A lysine projects from one strand of this Flavobacteriales thioesterase, offering a binder both a long aliphatic stem and a charged tip. The structures described here were predicted and the outcomes computed from them, so nothing was measured.

Target sequence: MIEFSTVPFRVRYSETDQMGFVHHSNYLKYFEMARIEWLNSIGYSYKKLEEEGIVMPVLTADLKFKKPCFFDDLLTVYLYINEIPQTRIFFKYMITNQLKNKVAYGNTSLAFLDTRKRIPIRCPKNFIDSIQSLL

Starting minibinder, 65 residues: REYEFDAEITADFVERILRALDFDYDFEIYYYYVEGGNLYVYYYYYDGDDWVRSFTFINLNFFFR

Folding the sequences together gives this model.
């Protein structure tokens, strides 16, 4: 099982609605931040994938809102991978605030697509080789 | 054609999609819509104590492939 956490970050004023709550679309951006930070940490960035002609679109996302988040809350996103990717990669997430409360859970599934043909492909062998020892 | 199913999305169909995503808990859908080939579902799930506000996004073009 791969476990990773982001650098803690503050909720920005623009990320909250009139009721002061973080809109759910911003949670998806927080998940994306966690994926980007993790990929960078293993030396296989989104940039490297693009250079190899591969993109990873989100196919599904699920969010469960345990507690509200407000402007200036200090959040950390924990990211987990429990299985070797085949045609899809599955991420699980947990978000904590400055009080260490678990404020949200989520998961995403992403495909691997050939950038020119825009068709699904299997997870690249080079990517699997980069992460297989961490599982 | 990858978005022909958008005209006939029913609540029963949405519930079946969520079950196919391995939702093995109690949930109650209160709003859903399809836009641009994506399904957006707003629901509550029961965590054993409370009904928890929840949201799901599904790209229908890839989900059935």

That lysine, target K64, lay between D62 and K66 on the same face of the strand. The binder's third strand ran alongside, its R53, F55, F57 and N59 making backbone hydrogen bonds with target F65, L63, A61 and L59, respectively. Each trial was built on the best design so far, the baseline, and compared with it.

## Trial 1: Y42W, D47E, S54T

With Y42W, D47E and S54T, the complex was predicted to form far less readily. Binder Y42, on the second strand, had rested against target H24, loop residue D47 had paired with target K66, and third-strand S54 had touched target K64. The variant could not be placed reliably, so its contacts could not reveal which of these conservative mutations mattered.

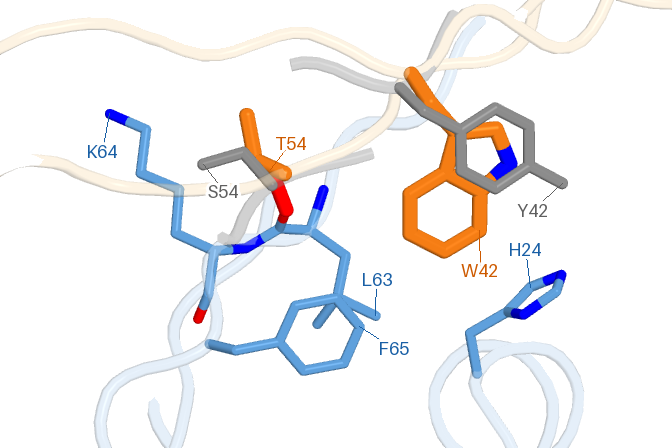
S54T and Y42W near target H24, L63, K64 and F65, with old side chains gray, new ones orange and target residues blue. Each close-up shows one of several predicted models, with close polar atoms joined by dashes; the text goes by what most predictions agree on, which may be fewer bonds.

## Trial 2: Y42W, F55L, F62L

For Y42W, F55L and F62L, the computed call was better binding. The broader ring of binder W42 reached target F65 as well as H24. Binder L55 kept its backbone bond and its packing against target H24 and F65, while loop residue L62 retained target L59 and exchanged L113 for P57. Target T60 now met binder F63 in place of F57. The smaller L55 may have made room for the tryptophan, but no mutation could be credited alone. All three entered the baseline.

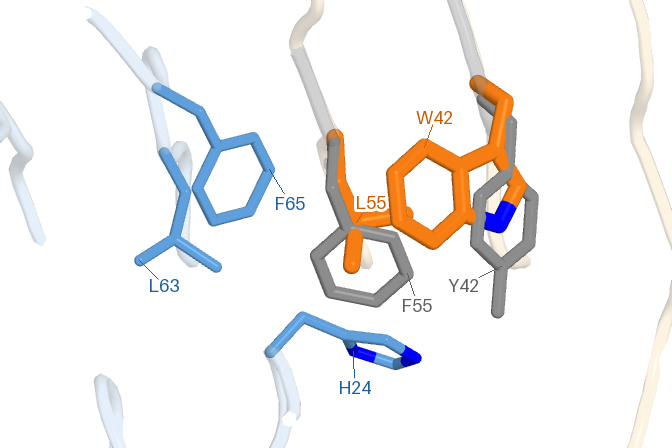
F55L and Y42W beside target H24, L63 and F65.

## Trial 3: E2D, Y43F, R65V

The E2D, Y43F and R65V variant bound worse in the prediction. Binder position 2 stayed off the interface, and the terminal residue went from grazing target R118 to resting on P120. On the binder's second strand, Y43F removed the hydroxyl that had hydrogen-bonded to target D62 and K64. That seemed the likeliest cause, although it was not tested alone.

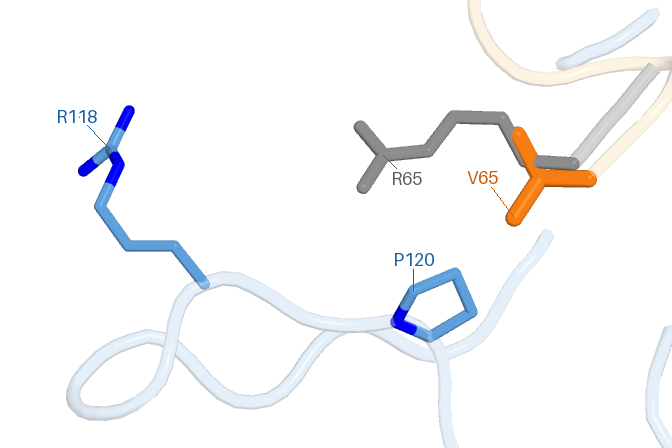
R65V with target R118 and P120.

## Trial 4: S54Y

S54Y was expected to weaken binding severely. The serine had sat against target K64, and with tyrosine there the binder found no dependable placement. An aromatic ring was probably too large for the space beside the lysine.

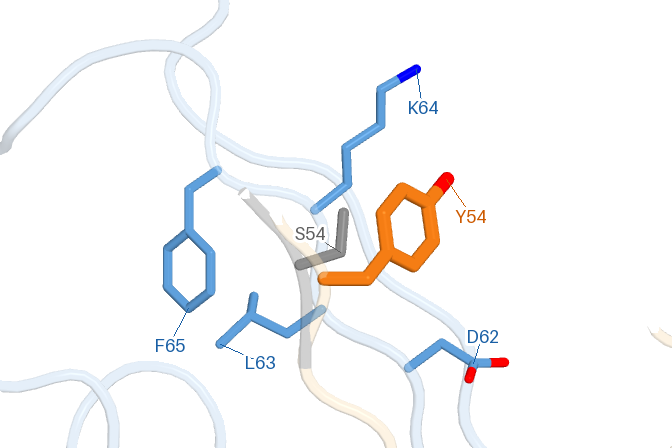
S54Y alongside target D62, L63, K64 and F65.

## Trial 5: D47N, V52P, N59E

After D47N, V52P and N59E, the modelled complex formed far less readily. No trustworthy arrangement remained to inspect. Asparagine removed the charge that had paired with target K66, and glutamate put a charge where the binder had touched target L59. Proline, replacing a valine that lay across target K64 and K66, may also have distorted the pairing strand.

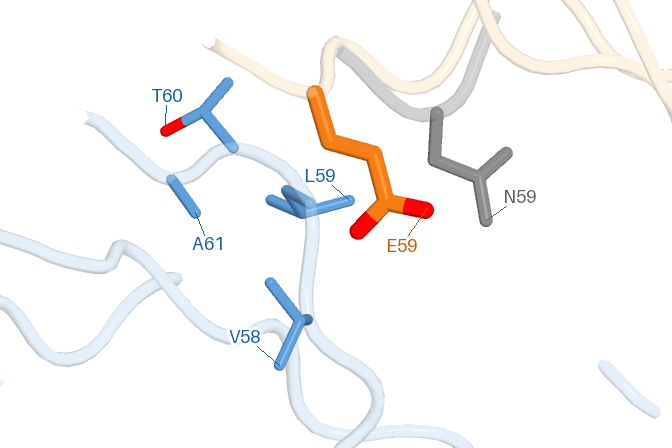
N59E, with the variant laid onto the baseline's pose, near target V58, L59, T60 and A61.

## Trial 6: F57I

The call on F57I was better predicted binding. The phenylalanine had contacted target L28, V58 and A61, whereas isoleucine kept only the backbone bond to A61, so the contacts did not explain the gain. Beta-branched residues favor extended backbones, and isoleucine may have steadied the third strand. F57I joined the baseline.

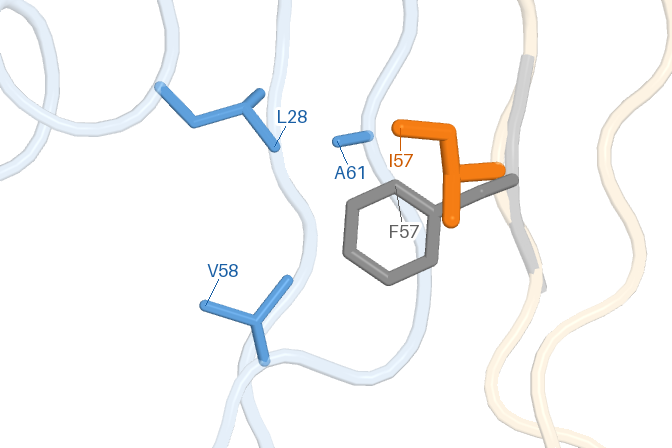
F57I among target L28, V58 and A61.

## Trial 7: S54T

As modelled, the S54T variant bound the target worse. Threonine still touched target K64, but binder Y25 lost its hydrogen bond to that lysine, and binder Y43 lost its bonds to target D62 and K64. An added methyl group was apparently enough to disturb this polar network, which may partly account for trial 1.

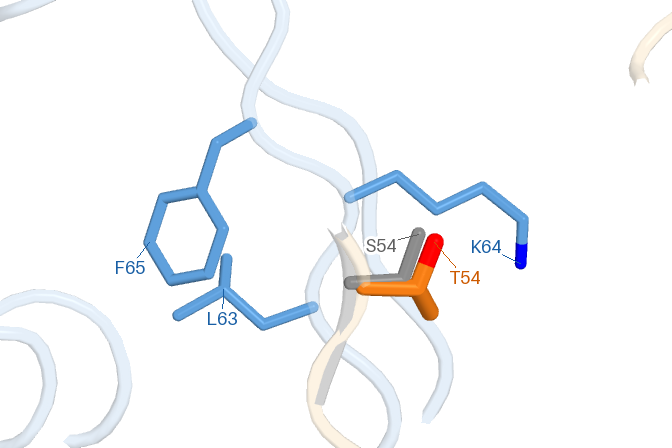
S54T next to target L63, K64 and F65.

## Trial 8: L55K

L55K was expected to weaken binding. In the current baseline, the leucine nestled against target H24, L63 and F65. Lysine preserved the backbone bond and the packing against L63 and F65, and it hydrogen-bonded to H24. That new bond probably did not repay the cost of bringing a charge into a largely nonpolar patch.

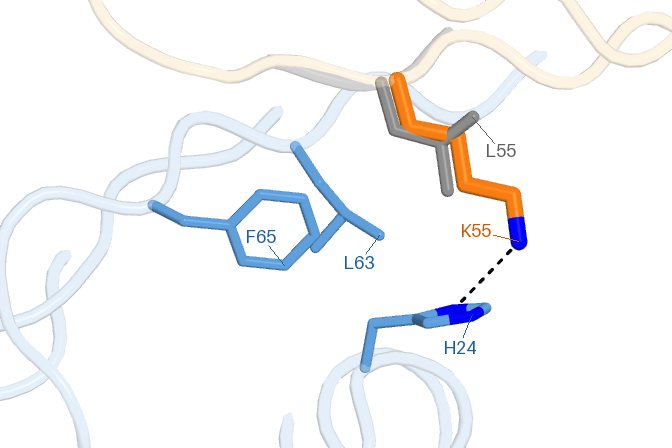
L55K facing target H24, L63 and F65.

## Trial 9: Y45F, D47S, S54N

With Y45F, D47S and S54N, the complex was computed to form far less readily. On the binder's second strand, F45 only brushed target K64, where the tyrosine had packed, and S47 gave up the salt bridge to target K66. Binder N54 still touched the lysine and T56 gained packing against target D62, but the hydrogen bonds from binder Y25 and Y43 disappeared. This echoed S54T, suggesting crowding compounded by the lost charge pair.

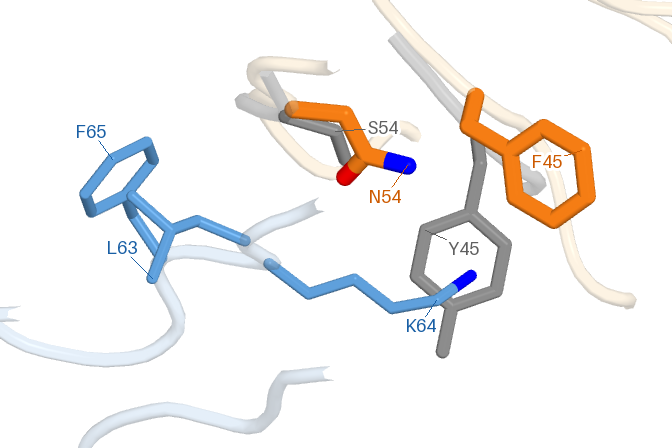
S54N and Y45F near target L63, K64 and F65.

## Trial 10: V52D, L55K, N59Y

For V52D, L55K and N59Y, the verdict was far worse predicted binding. All three altered the pairing strand, where the original residues had covered target K64 and K66, the patch around H24, and L59, respectively. No credible binding mode emerged. L55K alone had been less damaging, so V52D, N59Y or both probably added to the loss.

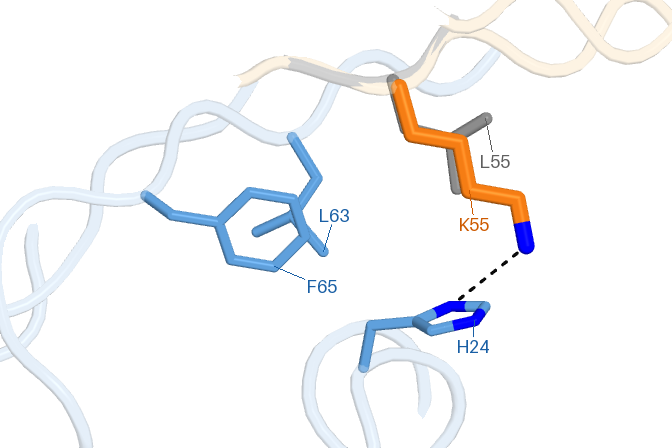
L55K with target H24, L63 and F65.

## Trial 11: F23A, Y25P, Y45E

The F23A, Y25P and Y45E variant was predicted to bind far worse. The binder's loop lost F23's faint contact with target D62 and Y25's hydrogen bond to target K64. Binder E45 formed a salt bridge with that lysine, yet Y43's hydrogen bonds and S54's packing were gone. A charge pair seemed a poor substitute for the side chains that had enclosed the lysine.

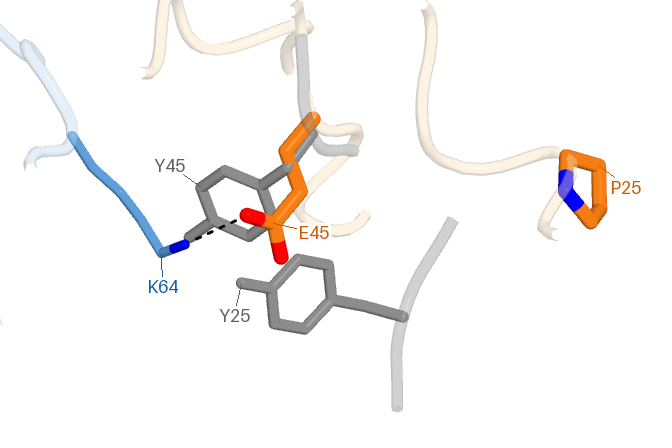
Y45E and Y25P around target K64.

## Trial 12: D50E

D50E was expected to leave binding about as it was. The aspartate, in a binder loop, had no lasting target contact, while the longer glutamate made a salt bridge with target K66. Exposed ion pairs often contribute little, and this lysine already had a partner in binder D47, which may explain the indifference. The mutation was not kept.

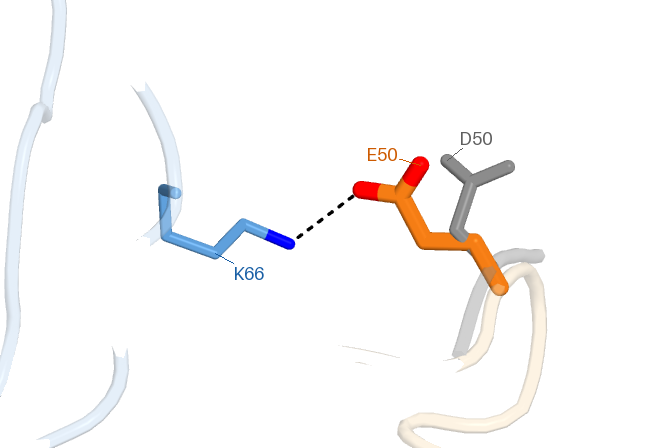
D50E and target K66.

## Trial 13: Y45K, F63V, F64I

After Y45K, F63V and F64I, the predicted complex formed far less readily. In the binder's tail, position 63 shifted from target T60 to L59, and position 64 remained disengaged. Binder K45 still lay against target K64 but brought a like charge close to it, and the hydrogen bonds from binder Y25 and Y43 vanished. Repulsion was a plausible cause, though the tail mutations could have contributed.

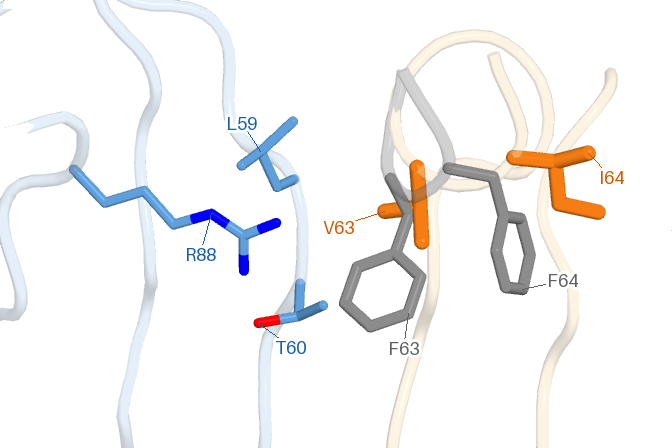
F63V and F64I near target L59, T60 and R88.

## Trial 14: L55W

The computed call on L55W was far worse binding. Tryptophan retained the leucine's contacts and added target S25 and L28, while binder F63 gained a backbone hydrogen bond to target R88. However, binder Y25 lost its bond to target K64. The contacts alone hardly explained so large a drop, but the bulky ring, sharing a patch with binder W42, may have strained the fit.

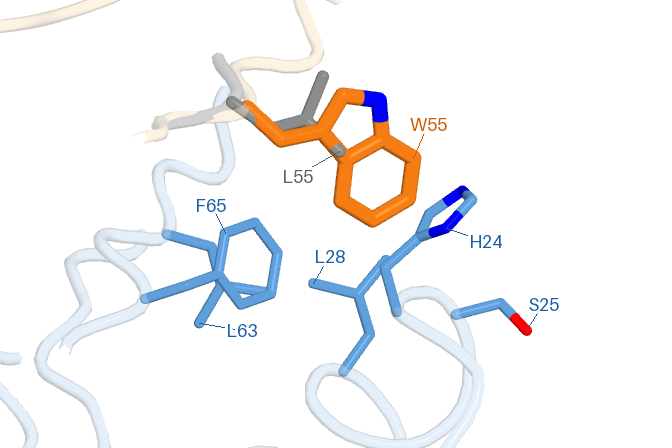
L55W among target H24, S25, L28, L63 and F65.

## Trial 15: S54A

The S54A variant bound about the same in the model. Alanine still met target K64, although binder V52 no longer did. Taken with the threonine, asparagine and tyrosine variants, this suggested that small size mattered here more than the hydroxyl. The baseline kept its serine.

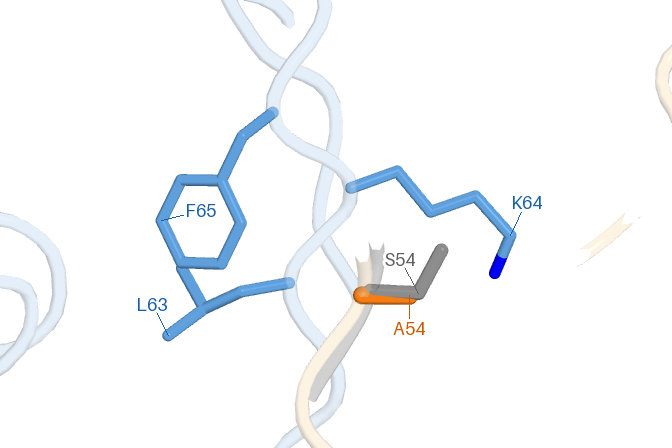
S54A beside target L63, K64 and F65.

## Trial 16: Y3F

Y3F was expected to leave binding essentially unchanged. Neither ring, in the binder's N-terminal loop, made a persistent target contact, so the hydroxyl presumably had no part in the interface. The mutation was not carried forward.

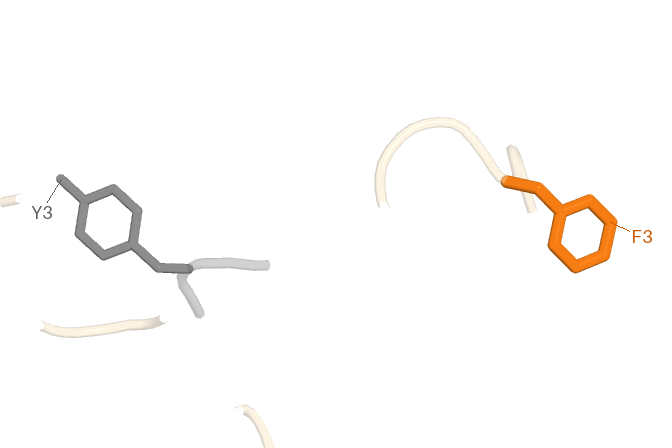
Y3F, with the old binder laid onto the new pose and no target residue close enough to draw.

## Trial 17: F23Y

With F23Y, the complex was predicted to form about as readily. The phenylalanine had only grazed target D62, whereas tyrosine packed against it and added a hydrogen bond. That aspartate was already bonded to binder Y43 and T56, so another donor may have gained little over water. The baseline stood.

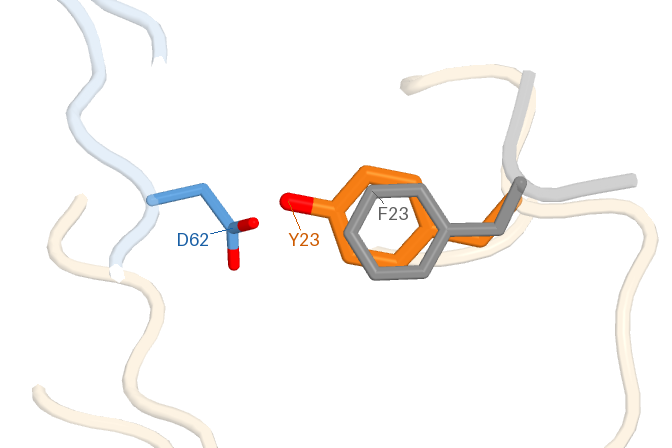
F23Y next to target D62.

## What the target wants

The best design came from trial 6. It carried Y42W, F55L, F57I and F62L, had a confidently modelled interface, and was predicted to bind far better than the start.

Final sequence: REYEFDAEITADFVERILRALDFDYDFEIYYYYVEGGNLYVWYYYYDGDDWVRSLTIINLNLFFR

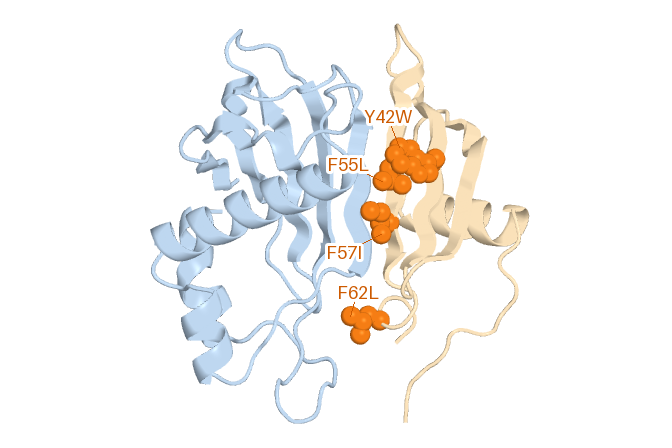
The whole final complex, with the target pale blue, the binder pale orange and side chains that differ from the start as orange spheres.

The predictions favored a binder strand paired through positions 53, 55, 57 and 59 with the target's backbone from F65 to L59. On the nonpolar face, they favored binder W42 together with a medium-sized hydrophobic residue at 55, covering target H24 and F65. Isoleucine was preferred to phenylalanine at binder position 57. Binder L62 rested against target P57 and L59, although its contribution was never isolated.

On the polar face, they favored an intact network around target K64: tyrosine hydroxyls at binder positions 25 and 43, a tyrosine packing from 45, and serine or alanine at 54, with binder V52 and acidic D47 engaging target K66. They disfavored anything larger than serine at 54 and either lysine or tryptophan at 55. On the weaker evidence of combined mutations, they also argued against proline in the pairing strand and a positive charge beside target K64. Extra salt bridges or hydrogen bonds to target residues that already had partners brought no predicted gain.